The target is the K-box domain of the floral homeotic protein APETALA 1 from Sinapis alba.

Target sequence: NTNWSMEYNRLKAKIELLERNQRHYLGEDLQAMSSKELQNLEQQLDTALKHIRSRKNQLMHDSINELQRKEKAIQEQNSMLSKQIKEREKI

Starting binder: VEELMEEIEEDIEEFDEEAEEEEEEMRRRAAAAADDDDDEDDAVRQIEEAEEFRQLFRAEMTMIGYLKIQIRIAREQ

Here is the predicted structure of the unmutated complex.
Amino acid sequence: NTNWSMEYNRLKAKIELLERNQRHYLGEDLQAMSSKELQNLEQQLDTALKHIRSRKNQLMHDSINELQRKEKAIQEQNSMLSKQIKEREKI
Amino acid sequence: VEELMEEIEEDIEEFDEEAEEEEEEMRRRAAAAADDDDDEDDAVRQIEEAEEFRQLFRAEMTMIGYLKIQIRIAREQ
Repeated sequence: NTNWSMEYNRLKAKIELLERNQRHYLGEDLQAMSSKELQNLEQQLDTALKHIRSRKNQLMHDSINELQRKEKAIQEQNSMLSKQIKEREKI
Repeated sequence: VEELMEEIEEDIEEFDEEAEEEEEEMRRRAAAAADDDDDEDDAVRQIEEAEEFRQLFRAEMTMIGYLKIQIRIAREQ
């Protein structure tokens, strides 16, 4: 819970920084850039898209895994309690 | 340019579909993991945060798509 909040705030800050950098690029005259510079920028944007998707997948995967661990722990606790109840009933 | 616009639209649609599937799985796991009211509150918060992450990532993808369109226009001129 707290760890998830820290990751959220850190990611939010990184996205805001990326947005500011991109607004800067929009303020530049793209027509003045060489074909090679434009190609390099396009590749950087493609890489940024892959990183965004990878980061989203990682955060969702981590959250789902945390919930799965909680589910397993509850199932193990319930199994132990059921065994204890059955032992008491035999008395 | 038109092909690139279609690719960007498809990429965002795929992102939305994946996010919906991931969020639904979170709901299923949260329901299975909830023993009391405190667990339910934590799970609701996690899902809400995931939805906020989705919106942040989607906004960034949209902005990058727009910039890619502008770059492609500049390259073809």

All structures here are computer models, and every effect on binding is predicted from them, not measured.

## Variant 1

The variant with p.Asp42Gln, p.Ala50Tyr, p.Leu56Tyr and p.Phe57Met, all in helix 2, loses predicted strength against the parent, the starting binder. Both tyrosines reach more of the target, while binder position 42 still makes no stable contact. Met57 gives up the phenylalanine's packing on target Arg55 and Leu59, and helix 1 loses contacts with target Leu67. These losses may outweigh the gains.

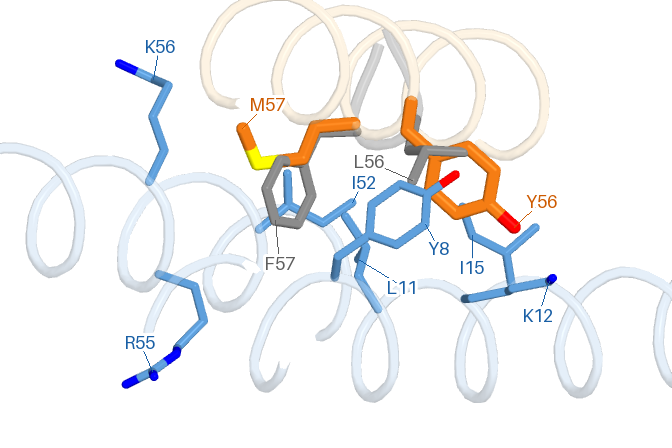
Edits p.Phe57Met and p.Leu56Tyr near target Tyr8, Leu11 and Ile52, with old side chains gray, new ones orange and target residues blue. Throughout, dashed lines are the polar contacts of just the one model drawn; the description keeps to bonds found in a majority of the models.

## Variant 2

Predicted binding for p.Asp11Glu, p.Glu52Ser, p.Leu67Ile and p.Lys68Arg is far weaker than for the parent. In the parent, binder Asp11 and Lys68 pair with target Arg53 and Asp46, Glu52 rests on target Tyr8, and Leu67 on target Gln22, Tyr25 and Leu45. Three edits are conservative, yet the variant cannot be placed reliably, leaving the cause open.

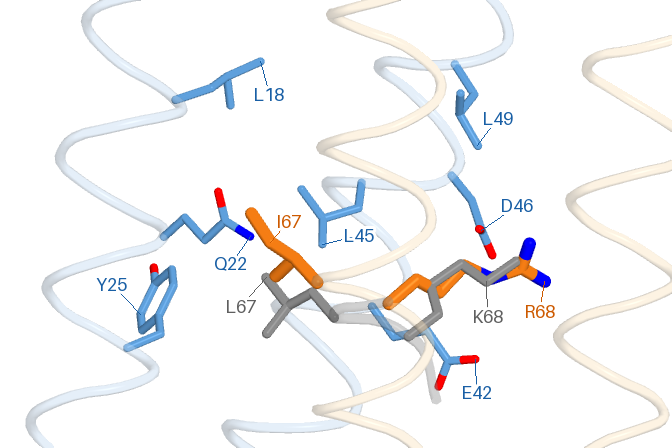
Edits p.Lys68Arg and p.Leu67Ile near target Tyr25, Leu45 and Asp46.

## Variant 3

With p.Phe53Leu and p.Met61Pro, the binder is predicted to underperform the parent badly. No dependable complex emerges. The parent's Phe53 lies among target Trp4, Glu7, Tyr8, Leu11 and Leu59, and its Met61 against target Leu49 and Ile52. Proline breaks backbone hydrogen bonding within helix 2, making it the likelier cause.

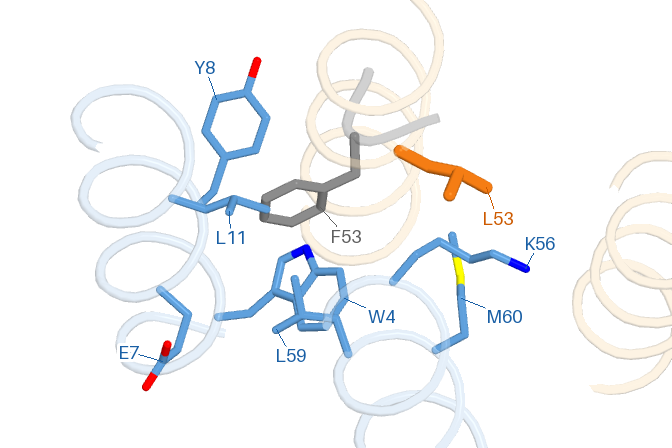
Edit p.Phe53Leu near target Trp4, Tyr8 and Leu11, with the variant laid onto the parent's pose.

## Variant 4

Next come p.Glu60Val and p.Met63Tyr, and the prediction is reduced binding. Binder Tyr63 keeps the methionine's contacts and adds a hydrogen bond to target Gln22. Val60, however, touches only target Ile15, where glutamate also reached Leu18 and Ile52. Valine may be too short here.

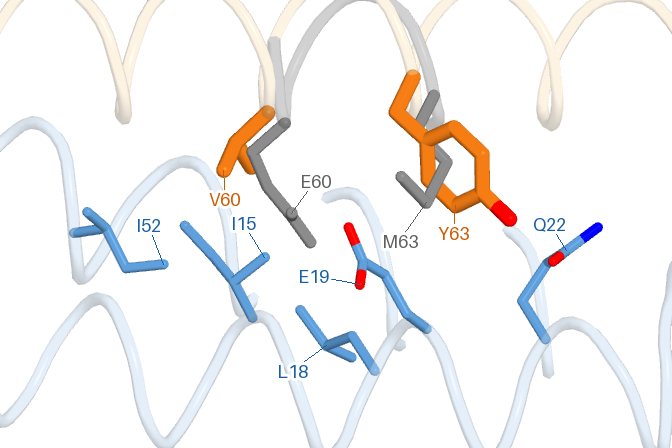
Edits p.Glu60Val and p.Met63Tyr near target Ile15, Gln22 and Ile52.

## Variant 5

The variant carrying p.Ala32Thr, p.Gln46Asn, p.Phe53Tyr and p.Phe57His loses much of the parent's predicted strength. Its placement is uncertain. Binder positions 32 and 46 had little contact, but Phe57 lay against target Leu11, Ile52 and Leu59, next to binder Phe53. More polar rings plausibly suit this greasy patch poorly.

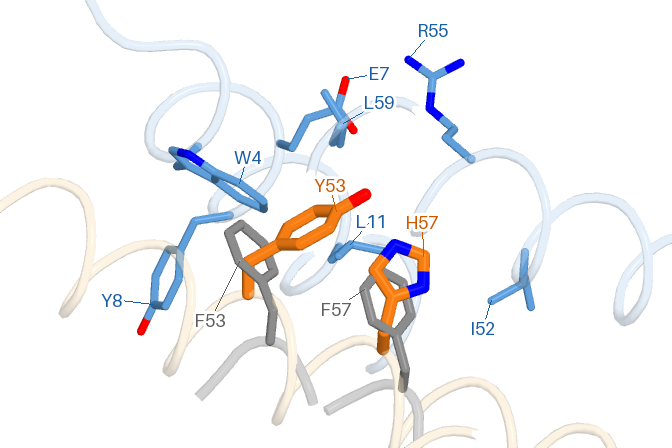
Edits p.Phe53Tyr and p.Phe57His near target Leu11, Ile52 and Leu59.

## Variant 6

Computed binding for p.Glu22Asp and p.Ile71Val seems level with the parent, which is retained. In helix 1, Asp22 loses the salt bridge to target Lys56 but touches Ile64 as well as Met60. In helix 2, Val71 still meets target Leu38, Leu41 and Glu42. Both sites appear to tolerate slight shortening.

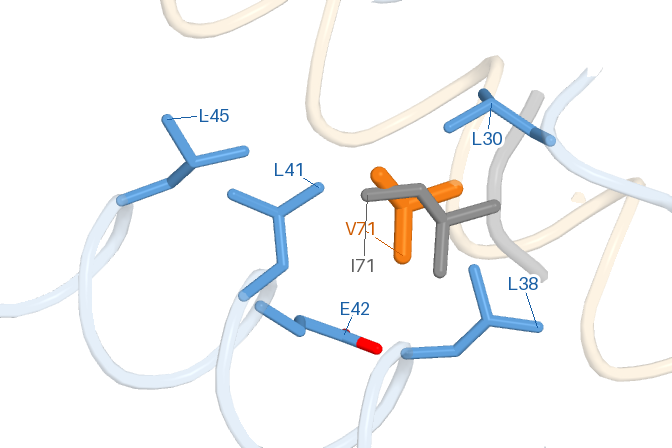
Edit p.Ile71Val near target Leu38, Leu41 and Glu42.

## Variant 7

With p.Glu14Trp, p.Glu49Val, p.Ala50Phe and p.Glu60Ile in place, the modelled binder underperforms the parent. The three helix 2 replacements keep their partners. In helix 1, Trp14 forfeits the salt bridge to target Arg53, and packing on target Ile64 and Leu67 thins. A looser helix 1 may explain the decline.

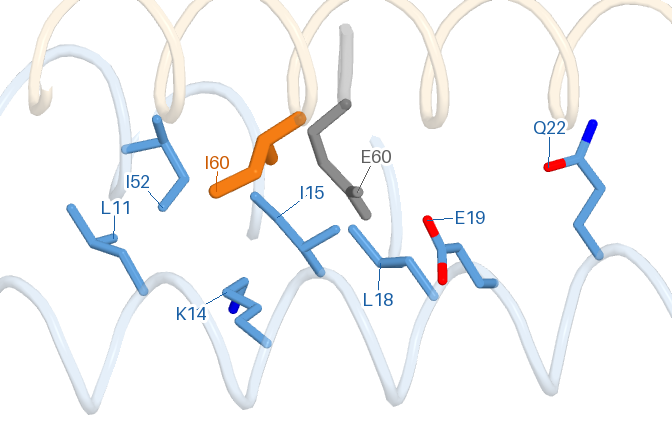
Edit p.Glu60Ile near target Ile15, Leu18 and Ile52.

## Variant 8

For p.Phe15Gln, p.Glu25Val, p.Met26Leu and p.Phe57Tyr, the prediction is sharply reduced binding. The helix 1 edits alter residues that rested on target Lys56, Ser63, Ile64 and Leu67, while Tyr57 would bring a hydroxyl to a largely nonpolar site. Without a trustworthy model of the complex, their effects cannot be separated.

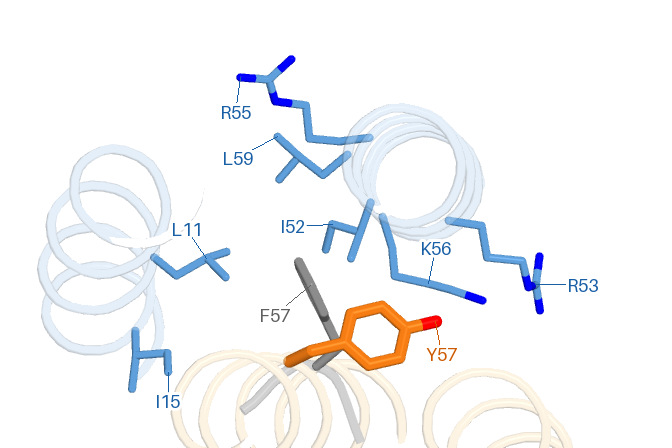
Edit p.Phe57Tyr near target Leu11, Ile52 and Leu59.

## Variant 9

The p.Asp35Gly and p.Met63Pro variant is expected to lose a great deal of strength against the parent. It finds no convincing position. Binder Asp35, in the loop, touched target Ile74, and Met63 lay on target Glu19 and Gln22. Proline probably distorts helix 2, and glycine may loosen the loop.

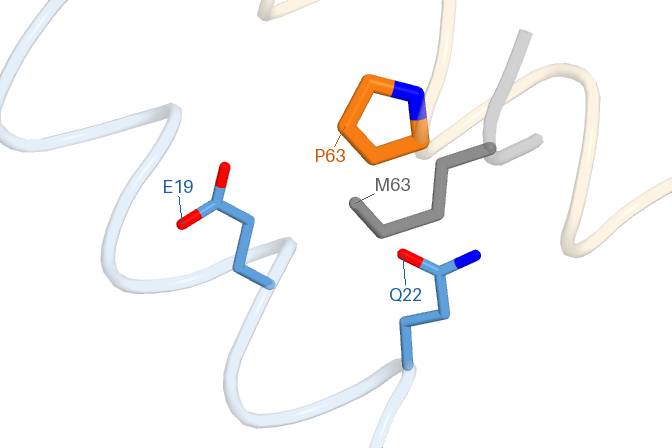
Edit p.Met63Pro near target Glu19 and Gln22.

## Variant 10

Predicted binding for p.Glu22Lys, p.Arg45Tyr, p.Glu49Asp and p.Leu56Met is far below the parent's. Binder Arg45 only grazed the target, while Glu49 and Leu56 touched target Trp4 and Tyr8. Lys22 would put a positive charge beside target Lys56, so repulsion is plausible, but no reliable structure confirms it.

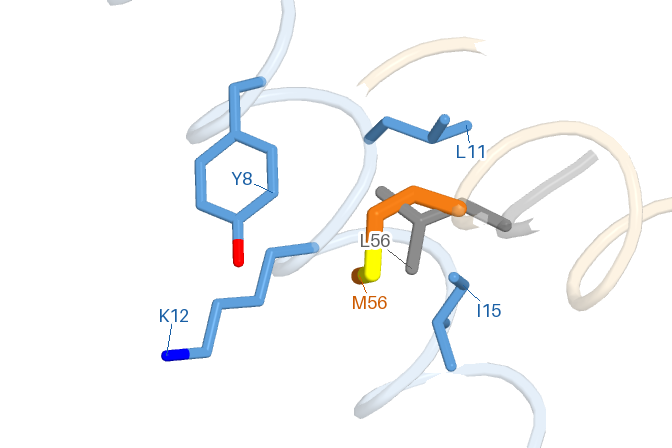
Edit p.Leu56Met near target Tyr8, Leu11 and Ile15.

## Variant 11

With p.Arg29His and p.Phe53Leu, the binder is predicted to outperform the parent, and it becomes the new parent. In helix 1, His29 trades a salt bridge with target Glu71 for hydrogen bonds to Gln68 and Glu71. Leu53 keeps target Trp4, Glu7 and Tyr8, and binder Gln46 gains a hydrogen bond to the backbone of target Ser63. Neither edit can be credited alone, but leucine's acceptance here further implicates the proline in variant 3.

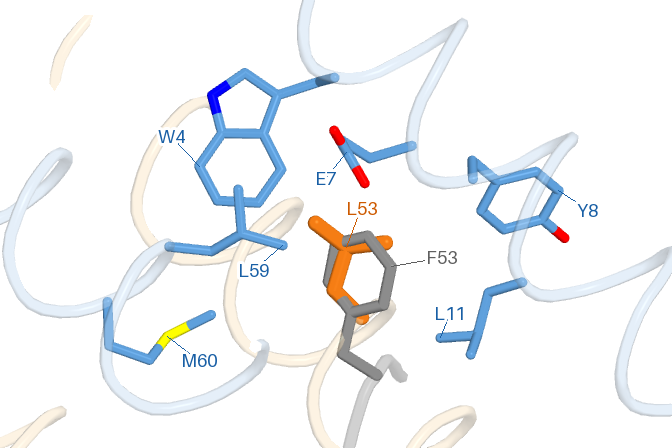
Edit p.Phe53Leu near target Trp4, Glu7 and Tyr8.

## Variant 12

For p.Glu22Met, p.Ala32Gly, p.Asp35Gly and p.Ala50Met, the prediction is greatly reduced binding. Binder Met22 exchanges its salt bridge for more packing, Met50 moves from target Met60 to Trp4, and the glycines let go of target Glu71 and Ile74. The binder shifts, and its Glu14 and Glu18 both part from target Arg53, which may account for much of the loss.

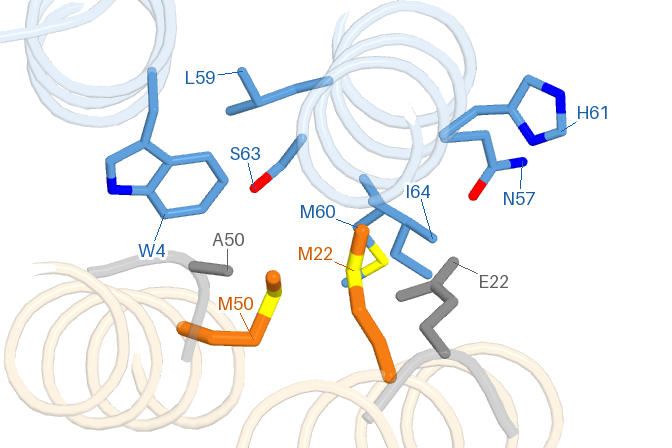
Edits p.Glu22Met and p.Ala50Met near target Trp4, Met60 and Ile64.

## Variant 13

The variant with p.Met26Phe, p.Gln46Leu, p.Met61Phe and p.Ile64Thr gains predicted strength over the parent and replaces it. Binder Phe26 adds target Trp4 and Ser63 to the methionine's Met60, Ile64 and Leu67. Phe61 keeps target Leu49 and Ile52, Thr64 trades target Leu18 for Ile52, and Leu46 surrenders its hydrogen bonds. Binder Glu60 now pairs with target Arg10. Fuller aromatic packing may drive the gain, though no edit is isolated.

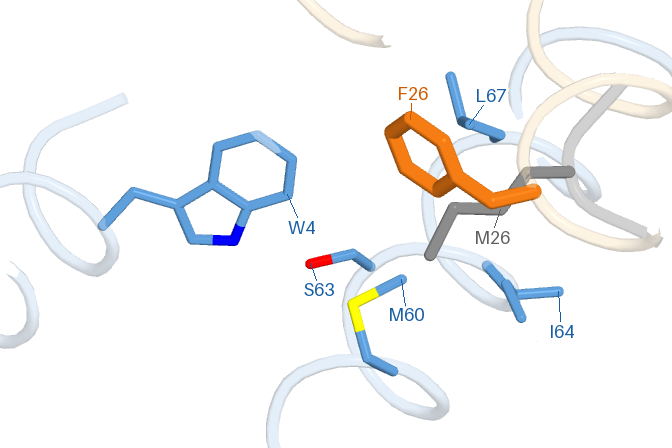
Edit p.Met26Phe near target Trp4, Met60, Ile64 and Leu67.

## Variant 14

Computed binding for p.Glu22Gln, p.Leu53Met, p.Phe61Gly and p.Thr64Ser is much weaker than for the parent. No credible arrangement is found. Gln22 removes a charge facing target Lys56, and Met53 alters the contact with target Trp4 and Tyr8. More seriously, perhaps, Gly61 and Ser64 strip away bulk that covered target Leu49 and Ile52.

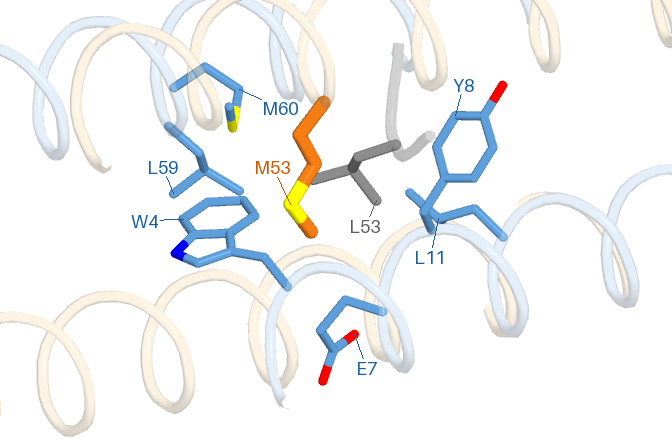
Edit p.Leu53Met near target Trp4, Tyr8 and Leu11.

## Variant 15

With p.Glu18Asp and p.Glu60Leu in place, the modelled binder underperforms the parent. The shorter Asp18 holds target Arg53 but misses Lys56. Leu60 packs on target Lys14, Ile15 and Ile52 but cannot pair with Arg10. The nonpolar contact apparently fails to repay the lost salt bridges.

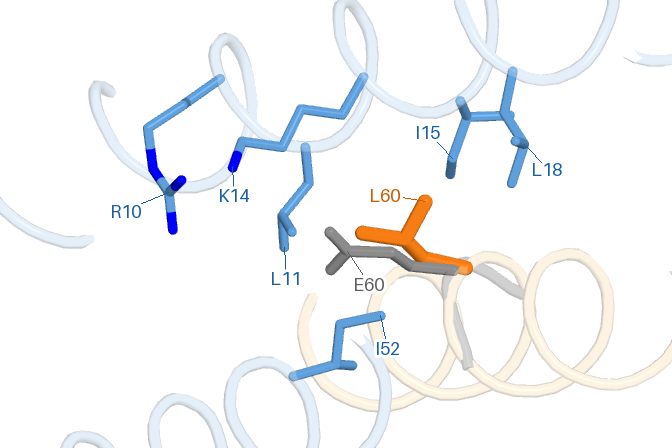
Edit p.Glu60Leu near target Arg10, Lys14 and Ile52.

## Variant 16

For p.Ala32Gly, p.Glu49His, p.Glu60Leu and p.Arg75Leu, the prediction is a large drop in binding. Binder Gly32 and His49 only brush the target, and Leu60 again lacks the link to target Arg10. Near the end of helix 2, Leu75 keeps target Leu38 and Gln39 but loses the salt bridge to Glu42. These added losses may explain a steeper fall than in variant 15.

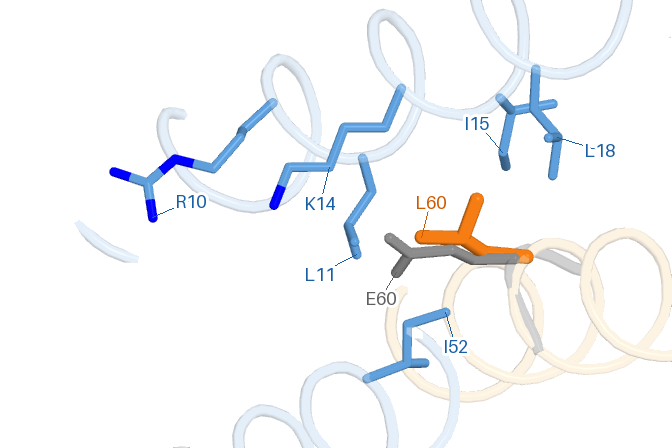
Edit p.Glu60Leu near target Arg10, Ile15 and Ile52.

## Variant 17

The variant with p.Glu18His, p.Asp39Tyr, p.Phe57Glu and p.Ala74Ser falls far short of the parent's predicted strength. Its position is unresolved. Binder Asp39 was marginal, but His18 removes the acid serving target Arg53 and Lys56, and Ser74 adds polarity beside target Leu30 and Leu38. Glu57 would put a charge against target Leu11 and Leu59, probably a costly change.

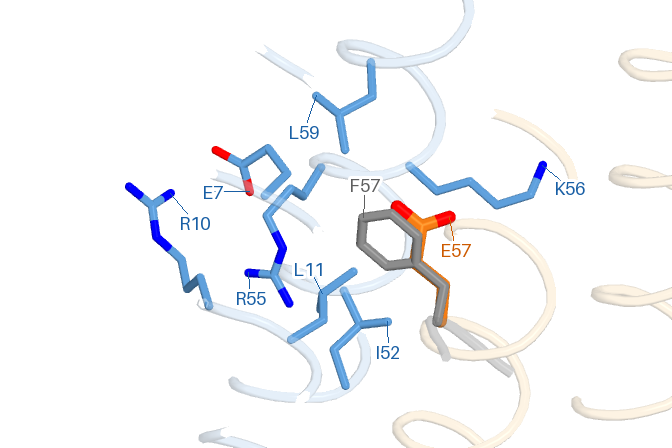
Edit p.Phe57Glu near target Glu7, Leu11 and Leu59.

## What the predictions favor

The best design is variant 13, with a confidently modelled interface and far better predicted binding than the start. It carries p.Met26Phe, p.Arg29His, p.Gln46Leu, p.Phe53Leu, p.Met61Phe and p.Ile64Thr.

Final binder: VEELMEEIEEDIEEFDEEAEEEEEEFRRHAAAAADDDDDEDDAVRLIEEAEELRQLFRAEFTMTGYLKIQIRIAREQ

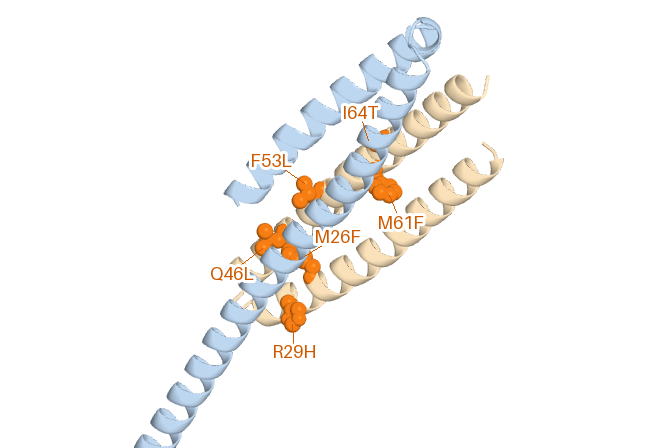
The final complex, with the target pale blue, the binder pale orange and side chains that differ from the start as orange spheres.

The predictions favor nonpolar packing along both binder helices. Phe26 covers target Trp4, Met60, Ile64 and Leu67, with His29 hydrogen bonding nearby to target Gln68 and Glu71. Binder Leu53 and Phe57 cover target Leu11 and Leu59, and Phe61 and Thr64 cover target Leu49 and Ile52. Binder position 71 accepts isoleucine or valine against target Leu38 and Leu41.

They also favor complementary charges: binder Glu14 and Glu18 facing target Arg53 and Lys56, Glu60 facing target Arg10, and Lys68, Arg72 and Arg75 facing target Asp46 and Glu42.

They disfavor proline in helix 2, glycine at binder positions 32, 35 and 61, nonpolar replacements for Glu60, and every substitute tried for Phe57. Each variant combines several edits, so these preferences for single positions remain inferences.